# Editing a nanobody against the bacterial toxin HicA

The nanobody covers a patch of HicA where the hydrophobic end of a helix runs into a short loop, beside a strand and an acidic turn. All structures and effects on binding described here are computed predictions, not laboratory measurements.

Target sequence: MPKLKTLSGSDIIKILAIFGFTIKSQKGSHVKLSRTDGNIEQILTIPHHKELDKGTLKAIFRQASRFISESTLYPHFYSE

Starting nanobody (VHH, 112 residues): EVQLVESGGGLVQAGGSLRLSCVASGITLSGNAVAWYRQPPGNERDWVATIIDDSTYYADSVKGRFTVSRDNAKNTLYLQMNSLEPEDTATYYCWDQKYKIWGQGTLVTVSS

Backbone model:
Amino acid sequence: MPKLKTLSGSDIIKILAIFGFTIKSQKGSHVKLSRTDGNIEQILTIPHHKELDKGTLKAIFRQASRFISESTLYPHFYSE
Amino acid sequence: EVQLVESGGGLVQAGGSLRLSCVASGITLSGNAVAWYRQPPGNERDWVATIIDDSTYYADSVKGRFTVSRDNAKNTLYLQMNSLEPEDTATYYCWDQKYKIWGQGTLVTVSS
């Protein structure tokens, strides 16, 4: 059974940067990331904490999967 | 002295092809996430493609037309661009995620 990795907010930022998401702004403990492809801007907001609980990580995975295919994103969040 | 130097840009007709190069010095590209970005005139810098280890990732607008690759022996990142369209006109930049450095850019102009 694949295991969800232990990931910080900084780890998530690094993962999403692989797919072109860069920091657009920060408000409190949350960081807004965006990437642009032509006229379309794609935005993700994530909590920037040292450790994220499993529920939060799964929510981030779901939100990011709107823009990055699940099969592509999966190995960055789950280990075998 | 760390730098990334892009080359291979120029004027090309729609439907044509170009290959861009990004030569790194002072750092080793292997093992890093290294990417191509492009900045159309008057717009923000758009992500194009990333290579990390043997994995490649592409923006939807370039999938199937562009191929990113790396020659570790030459410490060089490449971008093969096929089926070019006028909307591909931009300054293309090389980016290294580990060292957070940009190249100076190479201009690609695609005419109709």

Numbering is sequential along each chain, with no antibody scheme applied. Residues belong to the binder unless marked as the target's.

In the starting design, T50 in CDR2 rests against target I18 and hydrogen bonds to its backbone. Y57 lies across target I18, F19 and T72 and hydrogen bonds to target H76, while Q97 in CDR3 bonds to the backbone of target K14. In the framework, W47 covers target F19 and G20, D46 meets target T36, S61 hydrogen bonds to target D37, and E44 sits near the like-charged target E41.

Each variant is built on the best design so far, called the template.

## 1. N32D and I52Y

With N32D and I52Y in place, predicted binding is much stronger than for the starting design. In CDR2, Y52 reaches target I18, whereas I52 has no stable contact. Position 32 in CDR1 has none before or after. W47 gains a backbone-to-backbone hydrogen bond with target T36, and Y57 loses its bond to target H76. An aromatic ring covering a hydrophobic side chain plausibly helps, although neither edit is isolated. Both are carried forward.

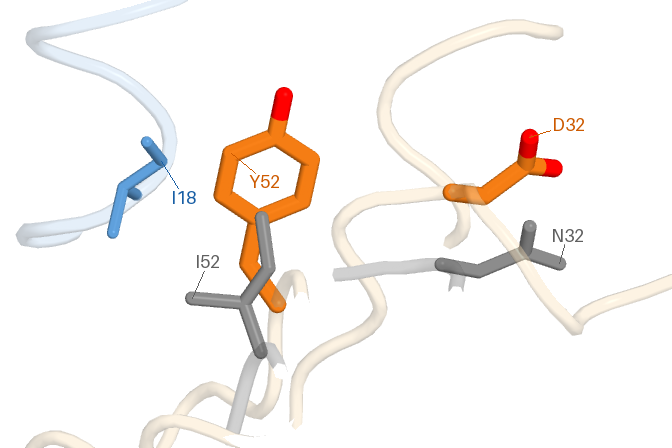
I52Y and N32D near target I18, with old side chains in gray, new ones in orange and target residues in blue. The close-ups each come from a single predicted structure, whose polar contacts are dashed; the text goes by what most predictions agree on, which may be fewer bonds.

## 2. L29I and Y57N

The L29I/Y57N variant's affinity is estimated to be far lower than the template's. Position 29 in CDR1 has no lasting contact in either form. The smaller N57 keeps target F19 but gives up target I18 and T72, so lost nonpolar contact may contribute in this setting. The template stays.

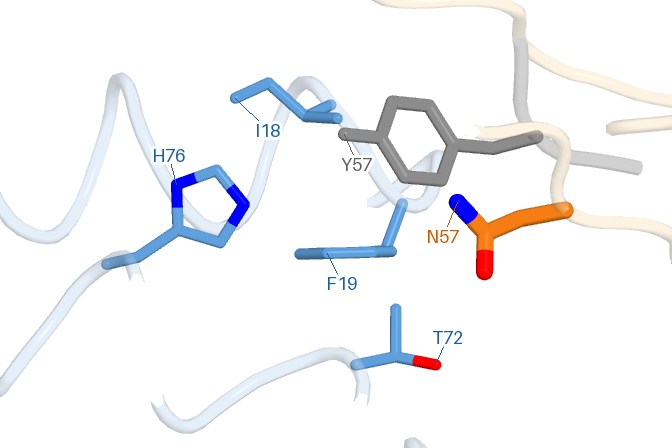
Y57N beside target I18, F19, T72 and H76.

## 3. T50L

The T50L variant is expected to bind far less tightly than the template. It cannot be placed reliably on the target, so its contacts are unknown. Leucine is bulkier than threonine and lacks a hydroxyl to bond with the backbone of target I18, and either difference could matter. The edit is dropped.

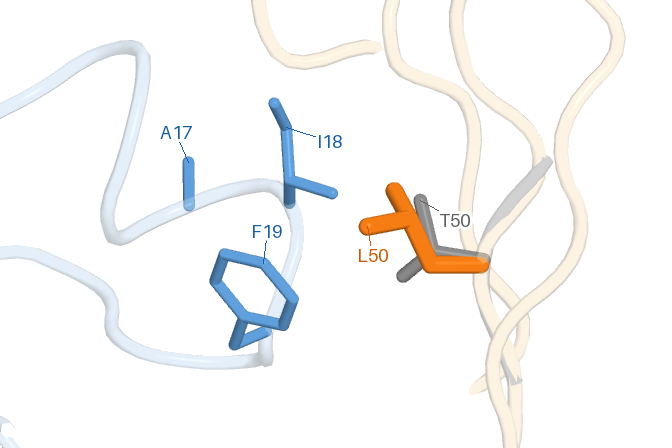
T50L laid onto the template's pose, near target A17, I18 and F19.

## 4. Y52R, Y57V and A59L

The predicted effect of Y52R, Y57V and A59L is that binding gets much weaker. These CDR2 edits remove both rings from target I18 and enlarge A59, which only grazes target D37. No dependable complex emerges to show which change matters most, and none is kept.

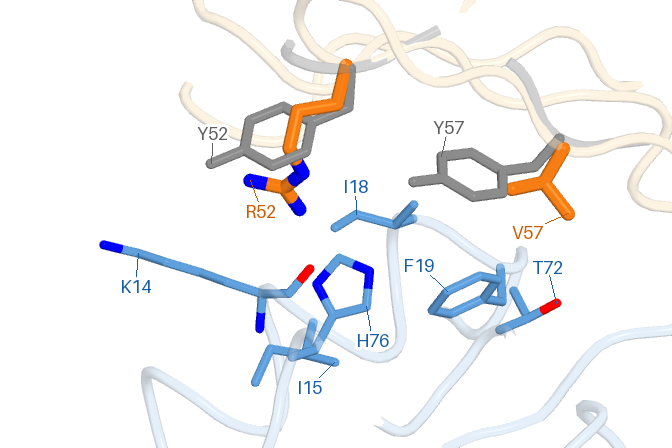
Y57V and Y52R superimposed on the template's pose, near target K14, I18, F19 and T72.

## 5. K100L

With K100L in place, modelled binding is stronger than for the template. Neither side chain at this CDR3 position touches the target consistently. Elsewhere, framework Y37 gains contact with target T22 and Y52 with target H76, while Q97 loses target A17. The benefit may be indirect, perhaps through the shape of CDR3. K100L joins the template.

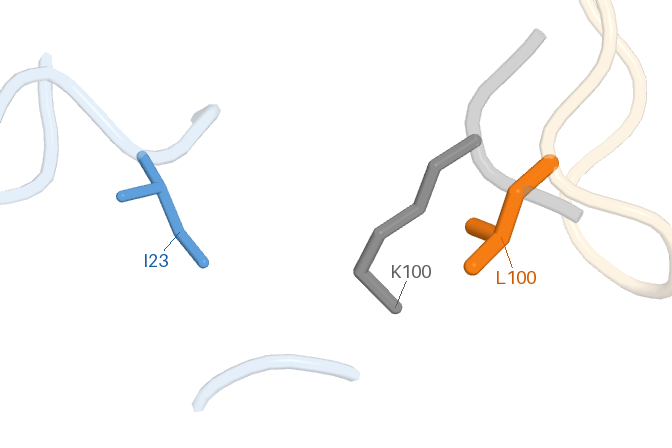
K100L shown with target I23.

## 6. L29I, A33I and Y52H

The affinity of the L29I/A33I/Y52H variant is estimated to be close to the template's. In CDR1, I33 lies against target K14 and I18, where alanine only brushes the latter. H52 gives up nearly all of tyrosine's contact with target I18 and H76, and I29 remains unengaged. Y37 gains a hydrogen bond to the backbone of target G20, while target T36 exchanges contacts with R45 and D46 for one with E44. Gains and losses may cancel, and the template is unchanged.

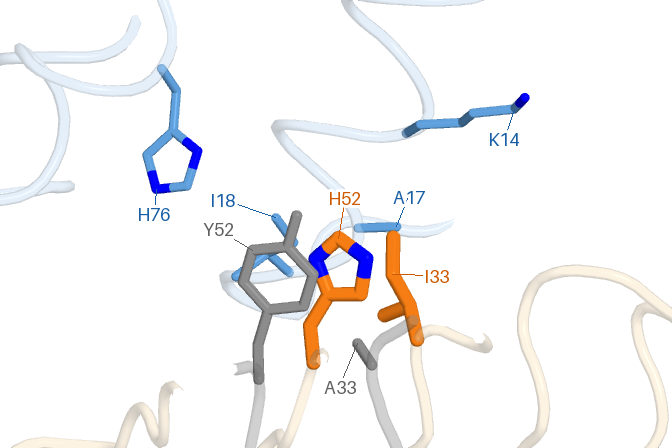
A33I and Y52H beside target K14, A17, I18 and H76.

## 7. Y52L, Y57I and A59R

The Y52L/Y57I/A59R variant is predicted to bind much less tightly than the template, and its placement is uncertain. Aliphatic side chains may be poor substitutes for the two tyrosines over target I18, or arginine may fit badly despite a charge that complements target D37. The edits are discarded.

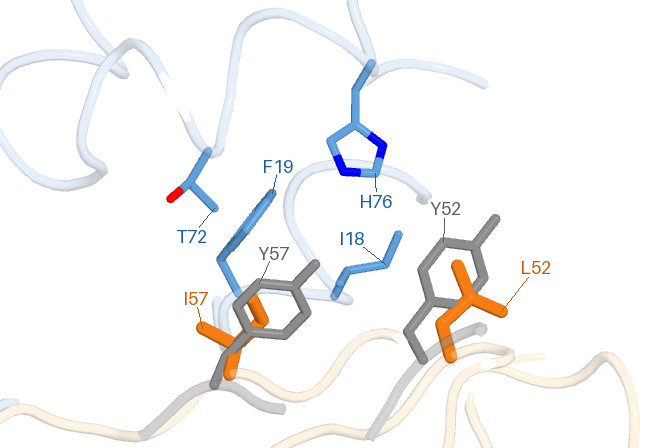
Y57I and Y52L with target I18, F19, T72 and H76.

## 8. A33V, D54G and Y57N

The expected effect of A33V, D54G and Y57N is that binding gets stronger. V33 sits against target K14, A17 and I18. Position 54 in CDR2 has no stable contact in either form, and N57 again keeps only target F19. Y37 gains a hydrogen bond to the backbone of target G20, W95 in CDR3 reaches target A17, and Y52 trades target H76 for target K14. Q97 loses its bond to the target backbone.

Y57N also appears in the much poorer variant 2, so its accompanying edits seem to matter. Valine filling space against the helix is a plausible benefit, but glycine could also relax CDR2. All three edits enter the template.

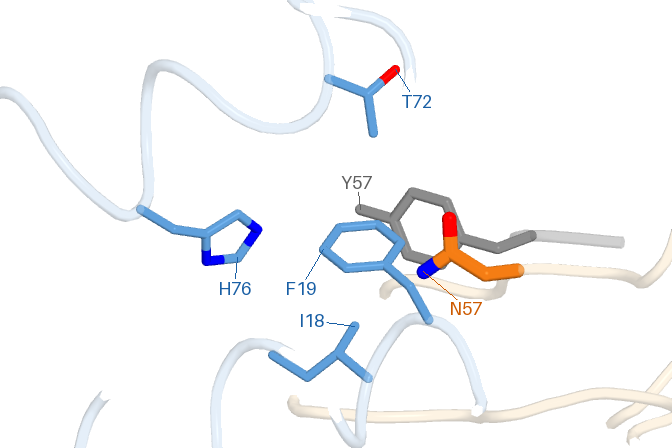
Y57N shown against target I18, F19, T72 and H76.

## 9. Y52F and N57L

With Y52F and N57L in place, computed binding is far weaker than for the template. The edits strip polar groups from the ring over target K14 and I18 and from the side chain beside target F19. No reliable pose explains the result, but greater hydrophobicity is evidently not enough. Neither edit is retained.

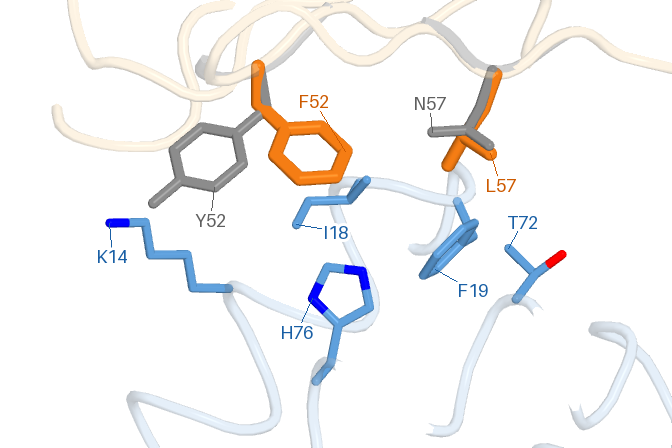
Y52F and N57L laid onto the template's pose, near target K14, I18 and F19.

## 10. N57D

The N57D variant's affinity is estimated to be far below the template's, with no well-defined binding arrangement. Aspartate is about the size of asparagine, which suggests that a negative charge is poorly tolerated beside the hydrophobic target F19. The template keeps N57.

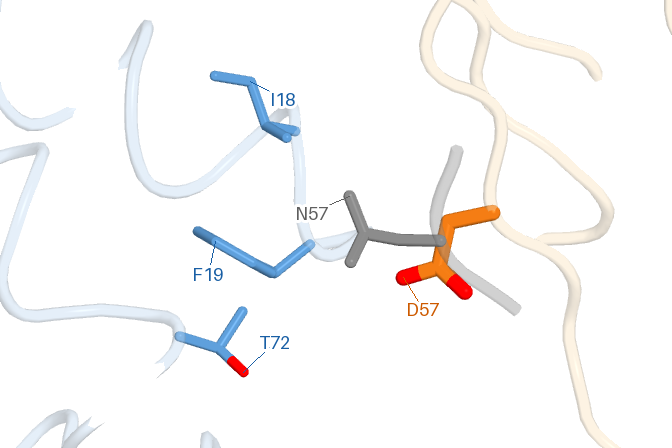
N57D near target I18, F19 and T72.

## 11. V33R and Y52E

The V33R/Y52E variant should, by prediction, bind far less tightly than the template. Its position on the target is unresolved. Both edits put charges where neutral side chains cover target I18, and the cost of burying them probably exceeds any attraction between E52 and target K14. The template stands.

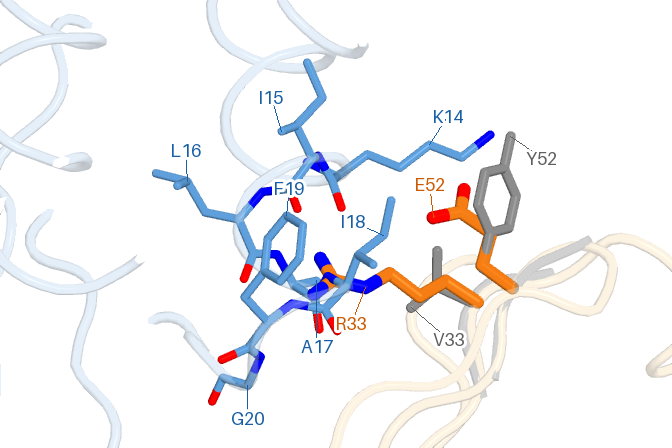
V33R and Y52E superimposed on the template's pose, along target K14 through G20.

## 12. V33L and Q97K

The modelled effect of V33L and Q97K is that binding gets much weaker. L33 keeps target A17 and I18 but loses target K14. K97, like glutamine, contacts target K14 and A17, but brings a positive charge next to that lysine. Y37 loses target T22, W95 loses target A17, and S61 loses a backbone hydrogen bond with target D37. Poorer fit or charge repulsion could be responsible, and both edits are dropped.

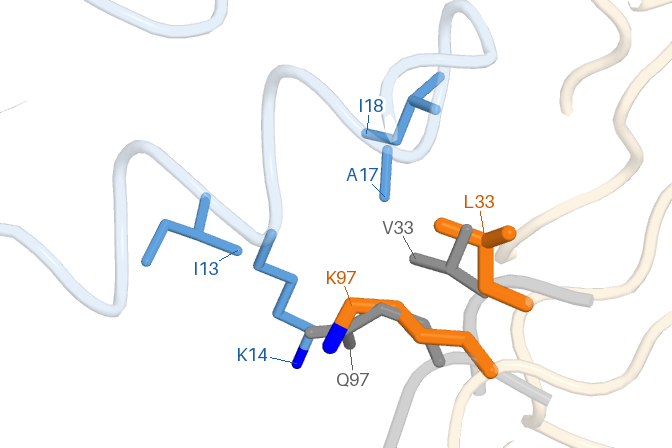
V33L and Q97K beside target I13, K14, A17 and I18.

## 13. V33A, Y52P and N57Y

With V33A, Y52P and N57Y in place, predicted binding is much weaker than for the template. Y57 recovers target I18 and T72, and Q97 again bonds to the backbone of target K14. However, A33 holds none of valine's contacts, P52 reaches only target I18, and Y37 and W95 both lose target T22. Restoring Y57 apparently cannot offset the other edits. None is kept.

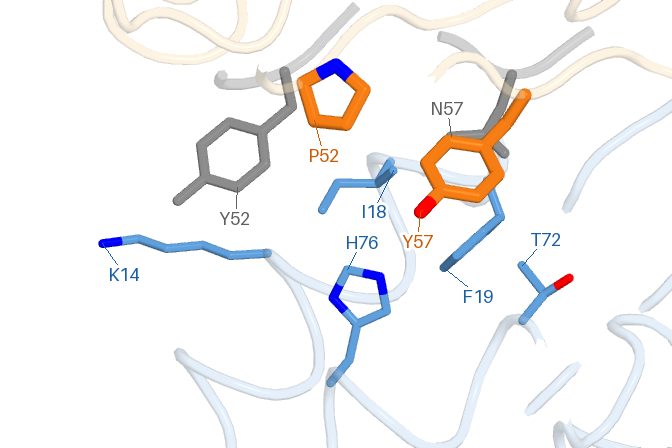
N57Y and Y52P with target K14, I18, F19 and T72.

## 14. T50A and Y52K

The T50A/Y52K variant's estimated affinity is much lower than the template's. A50 still touches target I18 but loses the hydrogen bond to its backbone. K52 also keeps target I18, but both it and V33 lose target K14, possibly through repulsion between the lysines. The result fits a role for the T50 hydroxyl without isolating it, and the template stays.

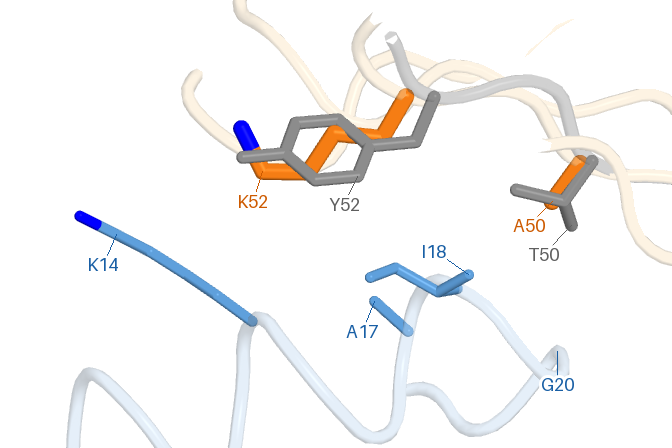
T50A and Y52K near target K14, A17, I18 and G20.

## 15. Y52N, N57M and A59K

The Y52N/N57M/A59K variant is expected to bind much less tightly than the template. It removes the ring over target K14 and I18 and lengthens the side chains facing target F19 and D37. Without a trustworthy pose, the cause remains open. The edits are not carried forward.

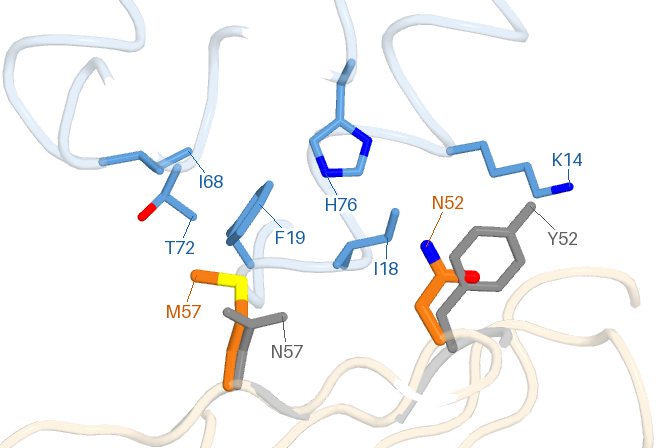
N57M and Y52N laid onto the template's pose, near target K14, I18, F19 and T72.

## 16. V33A, Y52I and N57Y

The computed effect of V33A, Y52I and N57Y, all returns to starting residues, is that binding gets far weaker. A33 merely brushes target I18, I52 keeps that residue but loses target K14, and W47 loses target R35 and its backbone bond with target T36. Y57 regains its wider contact, and target K14 gains a salt bridge with D32 and a hydrogen bond from Q97. These gains appear insufficient to compensate, and the template is retained.

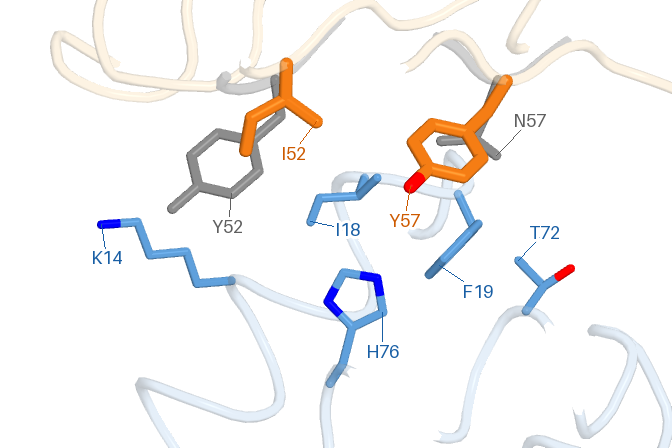
N57Y and Y52I beside target K14, I18, F19 and T72.

## 17. Y52M

With Y52M in place, binding is predicted to be far weaker than for the template. Methionine keeps target I18 but loses target K14, and S61 loses its hydrogen bonding with target D37. This single edit suggests that tyrosine's broad, rigid ring seats the binder better than a flexible chain does. Y52 stays.

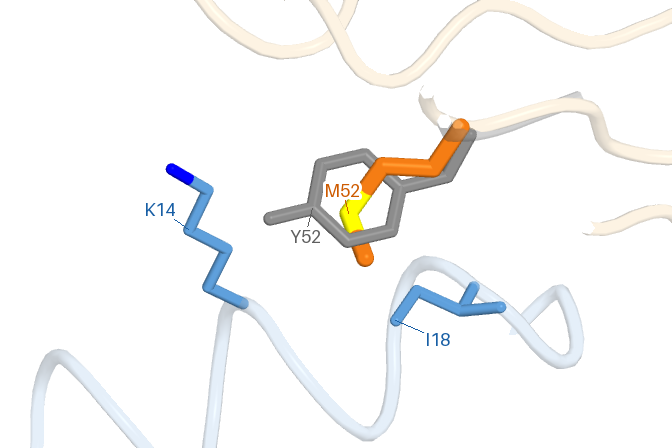
Y52M next to target K14 and I18.

## What the predictions favor

The best design is variant 8, which carries N32D, A33V, I52Y, D54G, Y57N and K100L. It is predicted to bind far better than the starting design, and its interface is modelled with confidence.

Final sequence: EVQLVESGGGLVQAGGSLRLSCVASGITLSGDVVAWYRQPPGNERDWVATIYDGSTNYADSVKGRFTVSRDNAKNTLYLQMNSLEPEDTATYYCWDQKYLIWGQGTLVTVSS

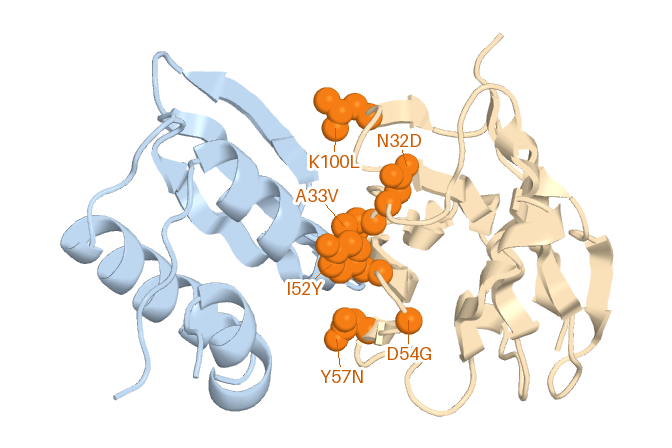
The final complex, with the target in pale blue, the binder in pale orange and side chains that differ from the start as orange spheres.

The predictions favor close, uncharged coverage of the helix around target K14, A17 and I18. Single edits support a small hydrogen bond donor, threonine, at position 50 and tyrosine at 52, as well as leucine over lysine at 100, outside the direct contacts. A β-branched side chain appears to suit position 33, though it is never tested alone. Beside target F19, position 57 accepts tyrosine or, alongside V33 and G54, asparagine. Both are neutral and able to hydrogen bond.

Q97 and W95 extend the coverage of the helix, Y37 and W47 cover target G20, and D46, W47 and S61 hold the stretch from target R35 to G38. Of these, only Q97 is ever edited, so their importance is inferred mainly from contacts.

The changes to avoid are replacing T50, placing aspartate at 57, and exchanging Y52 for an aliphatic or charged residue. Positive charges at 33 or 97 and larger residues at 59 also look unfavorable, although that evidence comes only from combined edits.